# Side-chain swaps in a minibinder against the toxin RelE

The target was the bacterial addiction module toxin RelE.

Target sequence: MEIRFFSESVRDFIGSLEEKTRARVYQTIDLFYEAGHTIGLPHSKKIAKDLFELRIRSVQEVRILYTYKQASVVLLHAFIKQSQKIPQKEIKLALQRLSAS

Starting binder sequence: GEELRRLAERLKKRFERAAEMQGVPLEEARRKLERAAKRNPLLRIVFLAVEDPESVSLEDLKRALNEGFYDQVPFLSEPDQ

Co-folded model of the target and the binder:
């Protein structure tokens, strides 16, 4: 299963993370390749139709909103979680990117 | 054997994906890995998994797959010195 970024800004955001957090994000993303199929809890949770949340717990708490499209995982939006719930603005942005992907 | 080759292929694929996720062409990534392998024992295991998997012990492959790989791979994004 191939990983694709919605845009270079998503790749750049991940690359800008603190070193341990960045390593944990890459490690978590790699689970898609090794599983050969969709992944679930504790790493992933379905948010809405065709929208999933990848959870990375490290020095920084990172969330990546993503979808499956054809034989790929498309990383739509990544952000640092600063509250217990994902702000609606993050979900809305990911949904906009989902419809444009 | 078979398990050794399977684990080495997993580690090779992880390295290739790490290069892709960081936007580094595989040729450049392999060159950086070869240089880093001279100074870093875990990256040497990765290098051998890519170039000569039969030369690596099963225990070393398991260790590299279970710990430390992604902590070390940021060297791909650093400029050459």
């Amino acid at each position: 299963m191939e990983i694709r970024f919605f845009s270079e800004s998503v790749r750049d955001f991940i690359g800008s993370l603190e070193e341990k957090t960045r390593a944990r994000v890459y490690q978590t993303i790699d689970l898609f390749y090794e599983a050969g199929h969709t992944i679930g809890l504790p790493h992933s949770k379905k948010i809405a139709k065709d929208l999933f949340e990848l959870r990375i717990r490290s020095v920084q708490e990172v969330r990546i909103l993503y979808t499956y499209k054809q034989a790929s995982v498309v990383l739509l939006h990544a952000f640092i979680k600063q509250s217990q719930k994902i702000p609606q603005k993050e979900i809305k942005l990911a949904l906009q990117r989902l419809s444009a992907s | 054997g078979e398990e050794l080759r399977r684990l080495a292929e997993r580690l090779k694929k992880r390295f290739e994906r790490a290069a892709e996720m960081q936007g580094v062409p595989l040729e450049e990534a392999r060159r950086k890995l070869e240089r880093a392998a001279k100074r870093n024992p875990l990256l040497r295991i990765v290098f051998l998994a890519v170039e000569d998997p039969e030369s690596v012990s099963l225990e070393d492959l398991k260790r590299a797959l279970n710990e430390g790989f992604y902590d070390q791979v940021p060297f791909l994004s650093e400029p050459d010195q």

All structures and changes in binding described here came from computation, and none was checked by experiment.

## Ser14, Phe17 and Glu21

The first mutant had serine in place of Arg14, phenylalanine in place of Arg17 and glutamate in place of Met21, and its predicted binding was much weaker. In the starting binder's first helix, both arginines formed salt bridges with the target's Asp30, and Arg14 also with Glu34. Met21 lay against the target's Tyr26 and Ile29. The mutant could not be placed reliably, but removing positive charges and adding a negative one plausibly suited this acidic patch poorly.

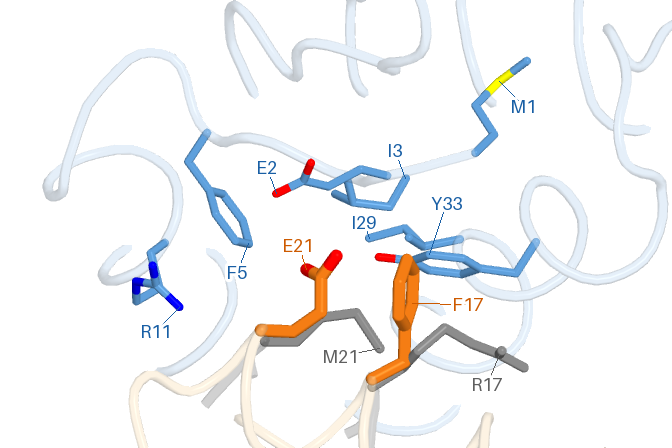
Glu21 and Phe17 overlaid on the parent pose near target Arg11, Ile29 and Tyr33, with old side chains gray, new ones orange and target residues blue. The close-ups each come from a single predicted structure, whose polar contacts are dashed; the discussion ignores those that don't recur across predictions.

## Ile8, Ala10 and Asn70

Isoleucine in place of Ala8, alanine in place of Arg10 and asparagine in place of Tyr70 were predicted to impair binding severely. Ala8 had no persistent contact, whereas Arg10 had paired with the target's Glu34. Tyr70, on the binder's fifth helix, had covered the target's Ala23, Tyr26, Gln27 and Asp30 and hydrogen-bonded to Asp30. No dependable pose emerged, though asparagine seemed too small to replace the ring.

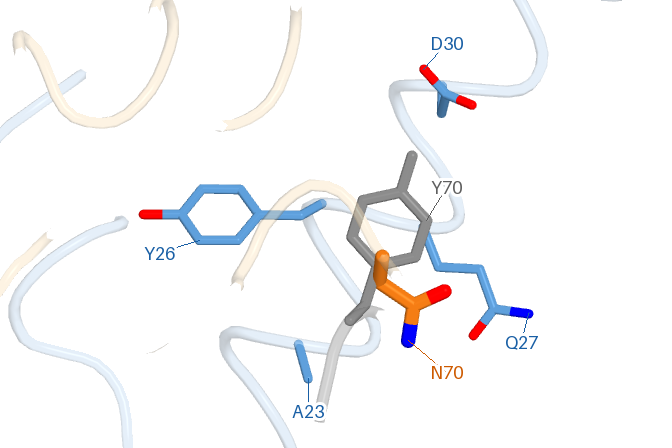
Asparagine in place of Tyr70, overlaid on the parent pose beside target Ala23, Tyr26, Gln27 and Asp30.

## Tyr14, Ala21 and Ile73

With tyrosine in place of Arg14, alanine in place of Met21 and isoleucine in place of Val73, predicted binding was weaker. Val73 had made no regular contact with the target. The new pose was uncertain, but tyrosine could not form Arg14's salt bridges, and alanine lacked methionine's nonpolar reach.

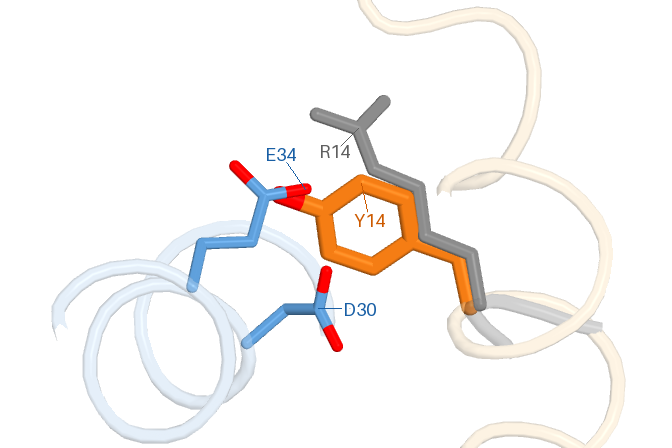
Tyrosine in place of Arg14, overlaid on the parent pose near target Asp30 and Glu34.

## Gln17 and Lys71

Glutamine in place of Arg17, together with lysine in place of Asp71, was predicted to impair binding. Arg17 had both paired with the target's Asp30 and leaned on its Tyr33, while Asp71 only grazed target Glu19 and Ala23. Losing the arginine's charge was a likely cause, although the model gave no trustworthy arrangement to inspect.

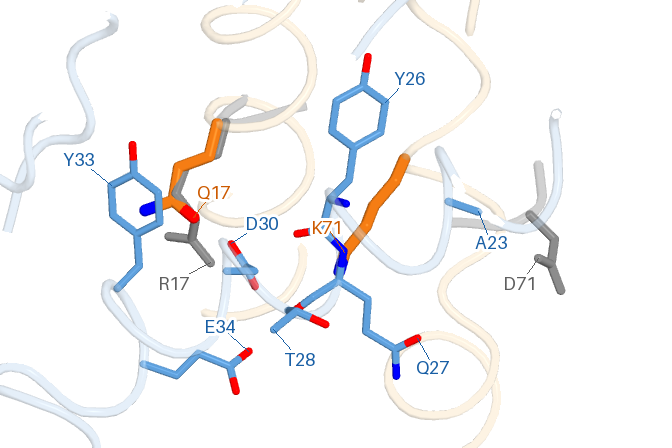
Gln17 and Lys71 overlaid on the parent pose, with target residues including Ala23, Asp30 and Tyr33.

## Gln10, Phe20 and His22

This mutant carried glutamine in place of Arg10, phenylalanine in place of Glu20 and histidine in place of Gln22, and it was predicted to bind more weakly. Glu20 had made a backbone hydrogen bond to the target's Arg11 but sat near the like-charged target Glu2. Gln22 had rested on the target's Tyr26. Any relief of repulsion was apparently outweighed, perhaps by the loss of Arg10's salt bridge, but the pose remained unresolved.

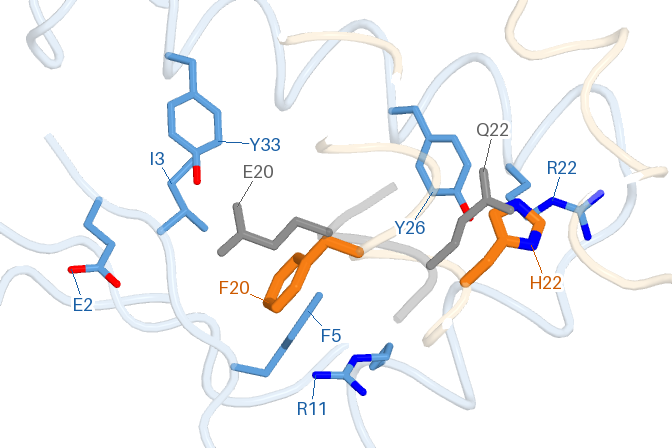
Phe20 and His22 with target residues including Glu2, Arg11 and Tyr26.

## Ile18, Arg28 and Val74

Isoleucine in place of Ala18, arginine in place of Glu28 and valine in place of Pro74 made predicted binding stronger. Binder positions 18 and 28 had no lasting contact before or after. Pro74 had touched the target's Arg22, whereas Val74 settled against its Glu19, Ala23 and Tyr26, suggesting a good fit for a compact, branched side chain. Binder Glu20 also no longer lay close to target Glu2. The swaps could not be credited separately, and all three entered the parent sequence.

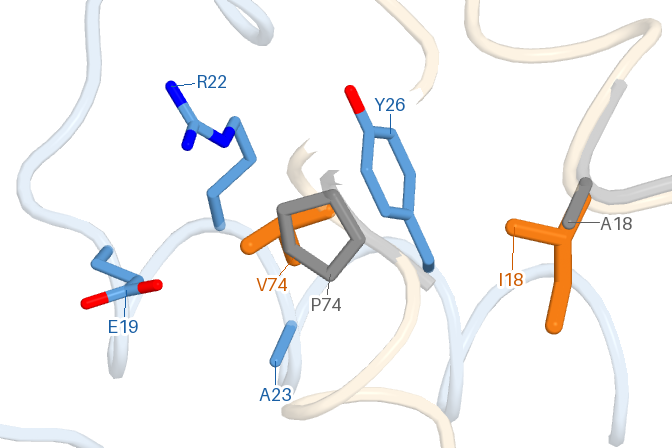
Valine in place of Pro74 and isoleucine in place of Ala18, with target Glu19, Arg22, Ala23 and Tyr26.

## Leu14 and Ile74

Predicted binding became far weaker with leucine in place of Arg14 and isoleucine in place of Val74. Leucine could not maintain the salt bridge to the target's Asp30, and isoleucine may have crowded the site that valine occupied by target Ala23 and Tyr26. No reliable complex was available to test either idea.

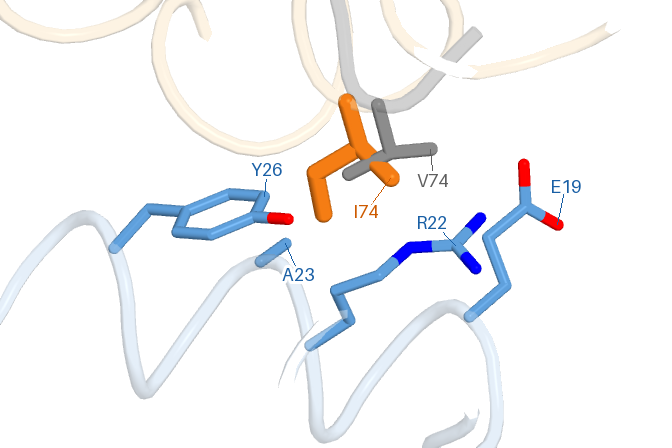
Isoleucine in place of Val74, overlaid on the parent pose near target Glu19, Arg22, Ala23 and Tyr26.

## Asp70 and Leu74

Aspartate in place of Tyr70 and leucine in place of Val74 were predicted to impair binding greatly. Both original residues had pressed against the target's Ala23 and Tyr26. The mutant's placement was doubtful, but aspartate removed the aromatic surface and would have brought negative charge toward the target's Asp30.

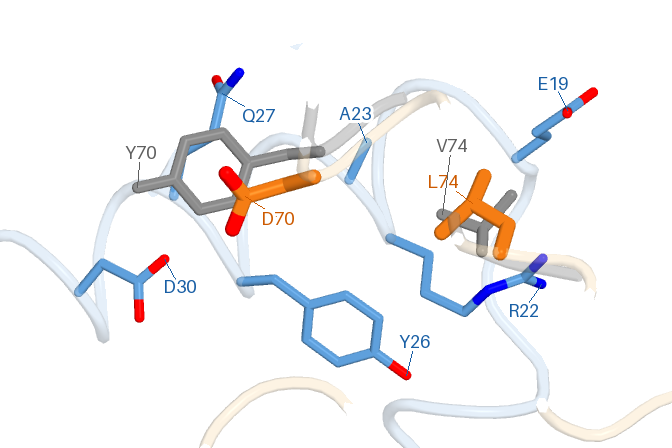
Asp70 and Leu74 with target residues including Ala23, Tyr26 and Asp30.

## Asp20 and Trp70

A mutant with aspartate in place of Glu20 and tryptophan in place of Tyr70 showed weaker predicted binding. Asp20 made a backbone hydrogen bond to the target's Arg11, which Glu20 now only brushed. Trp70 still lay on target Tyr26, Gln27 and Asp30, but lost the contact with Ala23 and the hydrogen bond to Asp30. This suggested that tyrosine's shape and hydroxyl mattered beyond aromatic bulk.

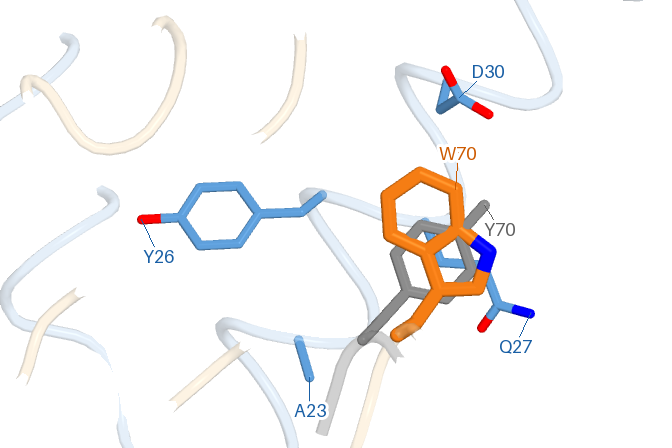
Tryptophan in place of Tyr70, with target Ala23, Tyr26, Gln27 and Asp30.

## Asn10 and Val17

Asparagine in place of Arg10 and valine in place of Arg17 left predicted binding much weaker. In the parent sequence, Arg10 hardly reached the target's Glu34, while Arg17 bridged both Asp30 and Glu34 and lay against Tyr33. The short, uncharged valine was therefore the likelier culprit, although no credible pose was obtained.

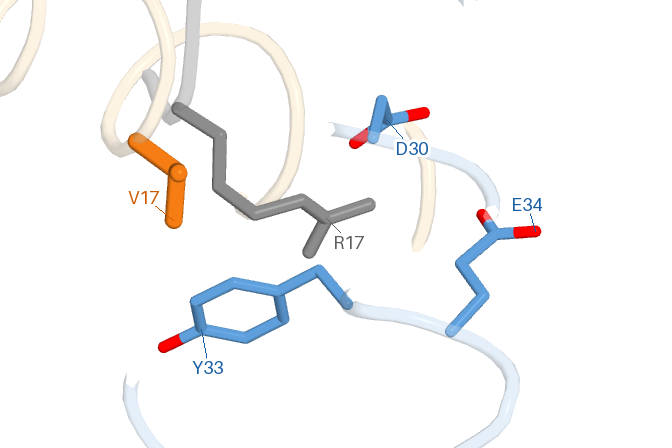
Valine in place of Arg17, overlaid on the parent pose near target Asp30, Tyr33 and Glu34.

## Ala52 and Pro75

With alanine in place of Asp52 and proline in place of Phe75, predicted binding was much stronger. Binder position 52, in a loop, stayed out of regular contact. Pro75 rested on the target's Glu19, where Phe75 had found no consistent partner. Binder Ile18 also met target Tyr26, and binder Glu78 formed a salt bridge with target Arg22, although Arg14 lost its bridge to target Asp30 and Val74 left target Glu19. Proline's constrained backbone may have redirected the binder's tail, but it was not tested alone. Both swaps were carried forward.

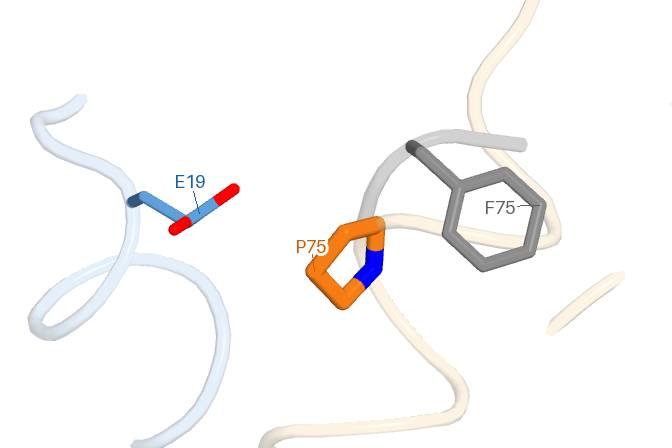
Proline in place of Phe75, beside target Glu19.

## Asn17 and Leu74

Asparagine in place of Arg17, combined with leucine in place of Val74, was predicted to impair binding sharply. Asn17 still touched the target's Tyr33, but a neutral hydrogen bond to Asp30 replaced the salt bridges to Asp30 and Glu34. Leu74 lost valine's hold on target Arg22, Ala23 and Tyr26. The recently gained contacts of binder Ile18, Pro75 and Glu78 disappeared too, and Arg14's renewed bridge to target Asp30 apparently could not compensate.

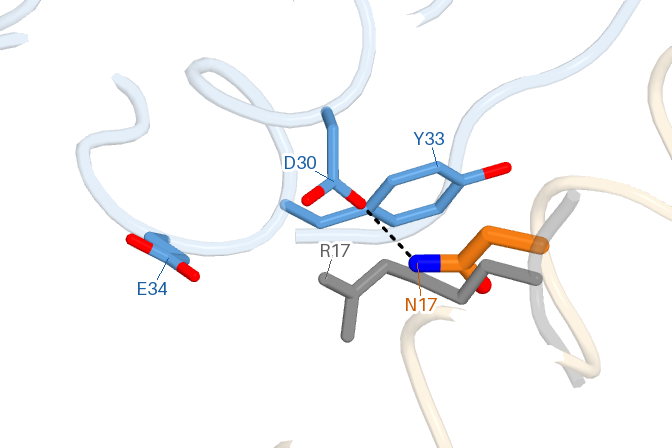
Asparagine in place of Arg17, with target Asp30, Tyr33 and Glu34.

## Ala20 and His70

The mutant with alanine in place of Glu20 and histidine in place of Tyr70 was predicted to bind far more weakly, and had no well-defined pose. Glu20 had only skimmed the target's Arg11, so suspicion fell on position 70. Histidine's smaller ring probably could not match tyrosine's coverage while also hydrogen-bonding to the target's Asp30.

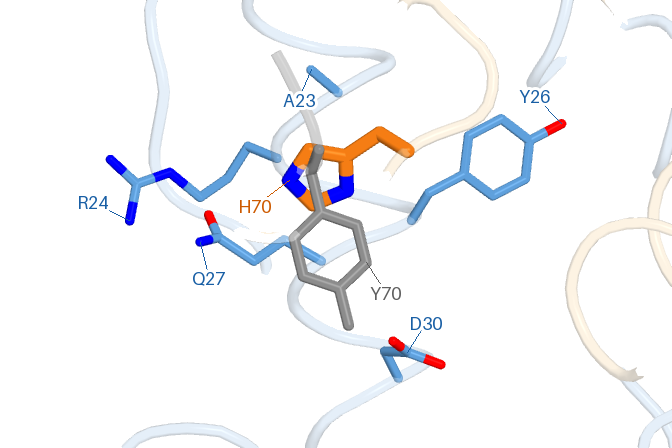
Histidine in place of Tyr70, with target Ala23, Arg24, Tyr26, Gln27 and Asp30.

## Ala56 and His72

Alanine in place of Val56 and histidine in place of Gln72 were predicted to improve binding. Neither binder position, in a loop and the fifth helix respectively, engaged the target consistently before or after. Binder Ile18 shifted from the target's Tyr26 to its Asp30, which Met21 now also touched. The contacts did not directly explain the gain. This mutant became the parent sequence.

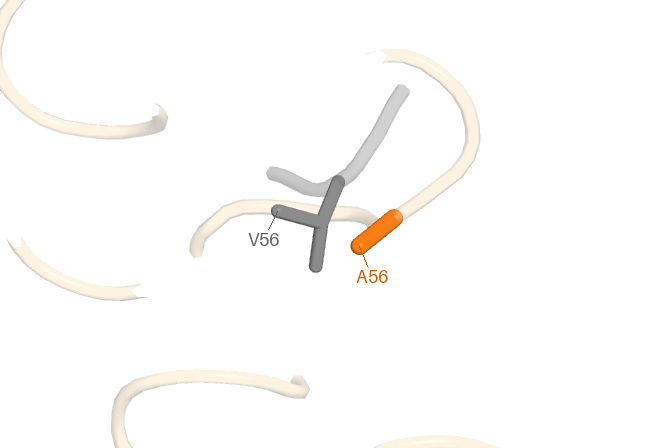
Alanine in place of Val56, with no target residue near enough to be shown.

## Lys14 and Ile74

Lysine in place of Arg14 and isoleucine in place of Val74 gave much weaker predicted binding. Lys14 kept the salt bridge to the target's Glu34 and added one to Asp30, and binder Glu20 regained its backbone hydrogen bond to target Arg11. However, Ile74 held target Ala23 and Tyr26 without Arg22, binder Ile18 and Met21 left target Asp30, and Pro75 left target Glu19. Disturbed packing, possibly from the larger isoleucine, seemed to outweigh the added polar contacts.

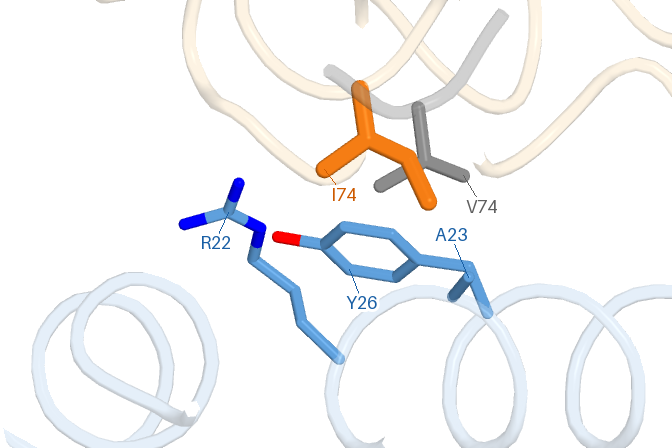
Isoleucine in place of Val74, with target Arg22, Ala23 and Tyr26.

## Met22 and Ile75

With methionine in place of Gln22 and isoleucine in place of Pro75, predicted binding was considerably weaker. Met22 lay on the target's Tyr26 as glutamine had, but Ile75 lost proline's contact with target Glu19. The binder shifted, withdrawing Ile18 and Met21 from target Asp30 and Tyr70 from target Gln27. New contacts from binder Arg14, Glu20 and Phe69, to target Asp30, Arg11 and Tyr26 respectively, seemingly did not make up for this. Proline may have helped to set the binder's position.

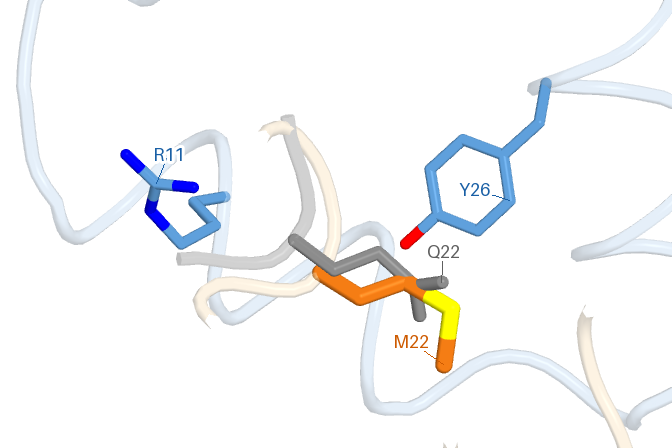
Methionine in place of Gln22, with target Arg11 and Tyr26.

## What the predictions favored

The best design was the mutant that introduced Ala56 and His72 while retaining Ile18, Arg28, Ala52, Val74 and Pro75. Its interface was modelled with confidence, and its predicted binding was much stronger than that of the starting binder.

Final binder sequence: GEELRRLAERLKKRFERIAEMQGVPLERARRKLERAAKRNPLLRIVFLAVEAPESASLEDLKRALNEGFYDHVVPLSEPDQ

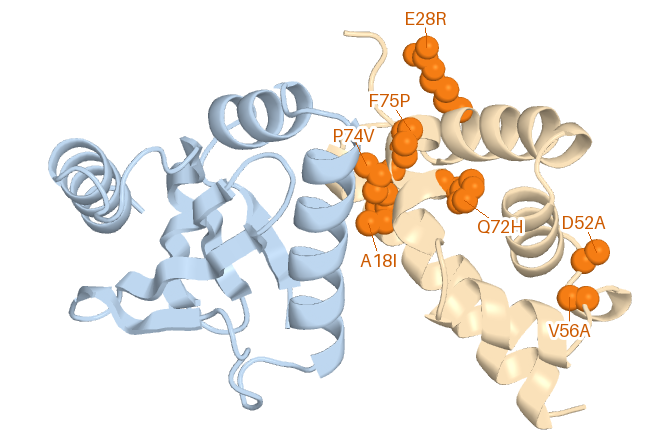
The final complex, with the target pale blue, the binder pale orange and side chains that differ from the start as orange spheres.

The predictions favored long, positive side chains facing the target's acidic patch: binder Arg10 and Arg14 paired with Glu34, and Arg17 with both Asp30 and Glu34. Beside them, binder Met21 supplied a flexible nonpolar chain against target Tyr26, Ile29 and Asp30, flanked by Ile18 and Gln22. On the fifth helix, they favored tyrosine at position 70 for packing and a hydrogen bond to target Asp30, compact valine at 74 against target Arg22, Ala23 and Tyr26, and proline at 75 against target Glu19. The binder's acidic Asp71 and Glu78 complemented the target's Arg24 and Arg22, respectively.

Because swaps were always combined, each preference remained an inference. The predictions argued against neutralizing the binder's interface arginines, shortening or charging Met21, replacing Tyr70 even with another ring, enlarging Val74, or giving up packing for an extra salt bridge.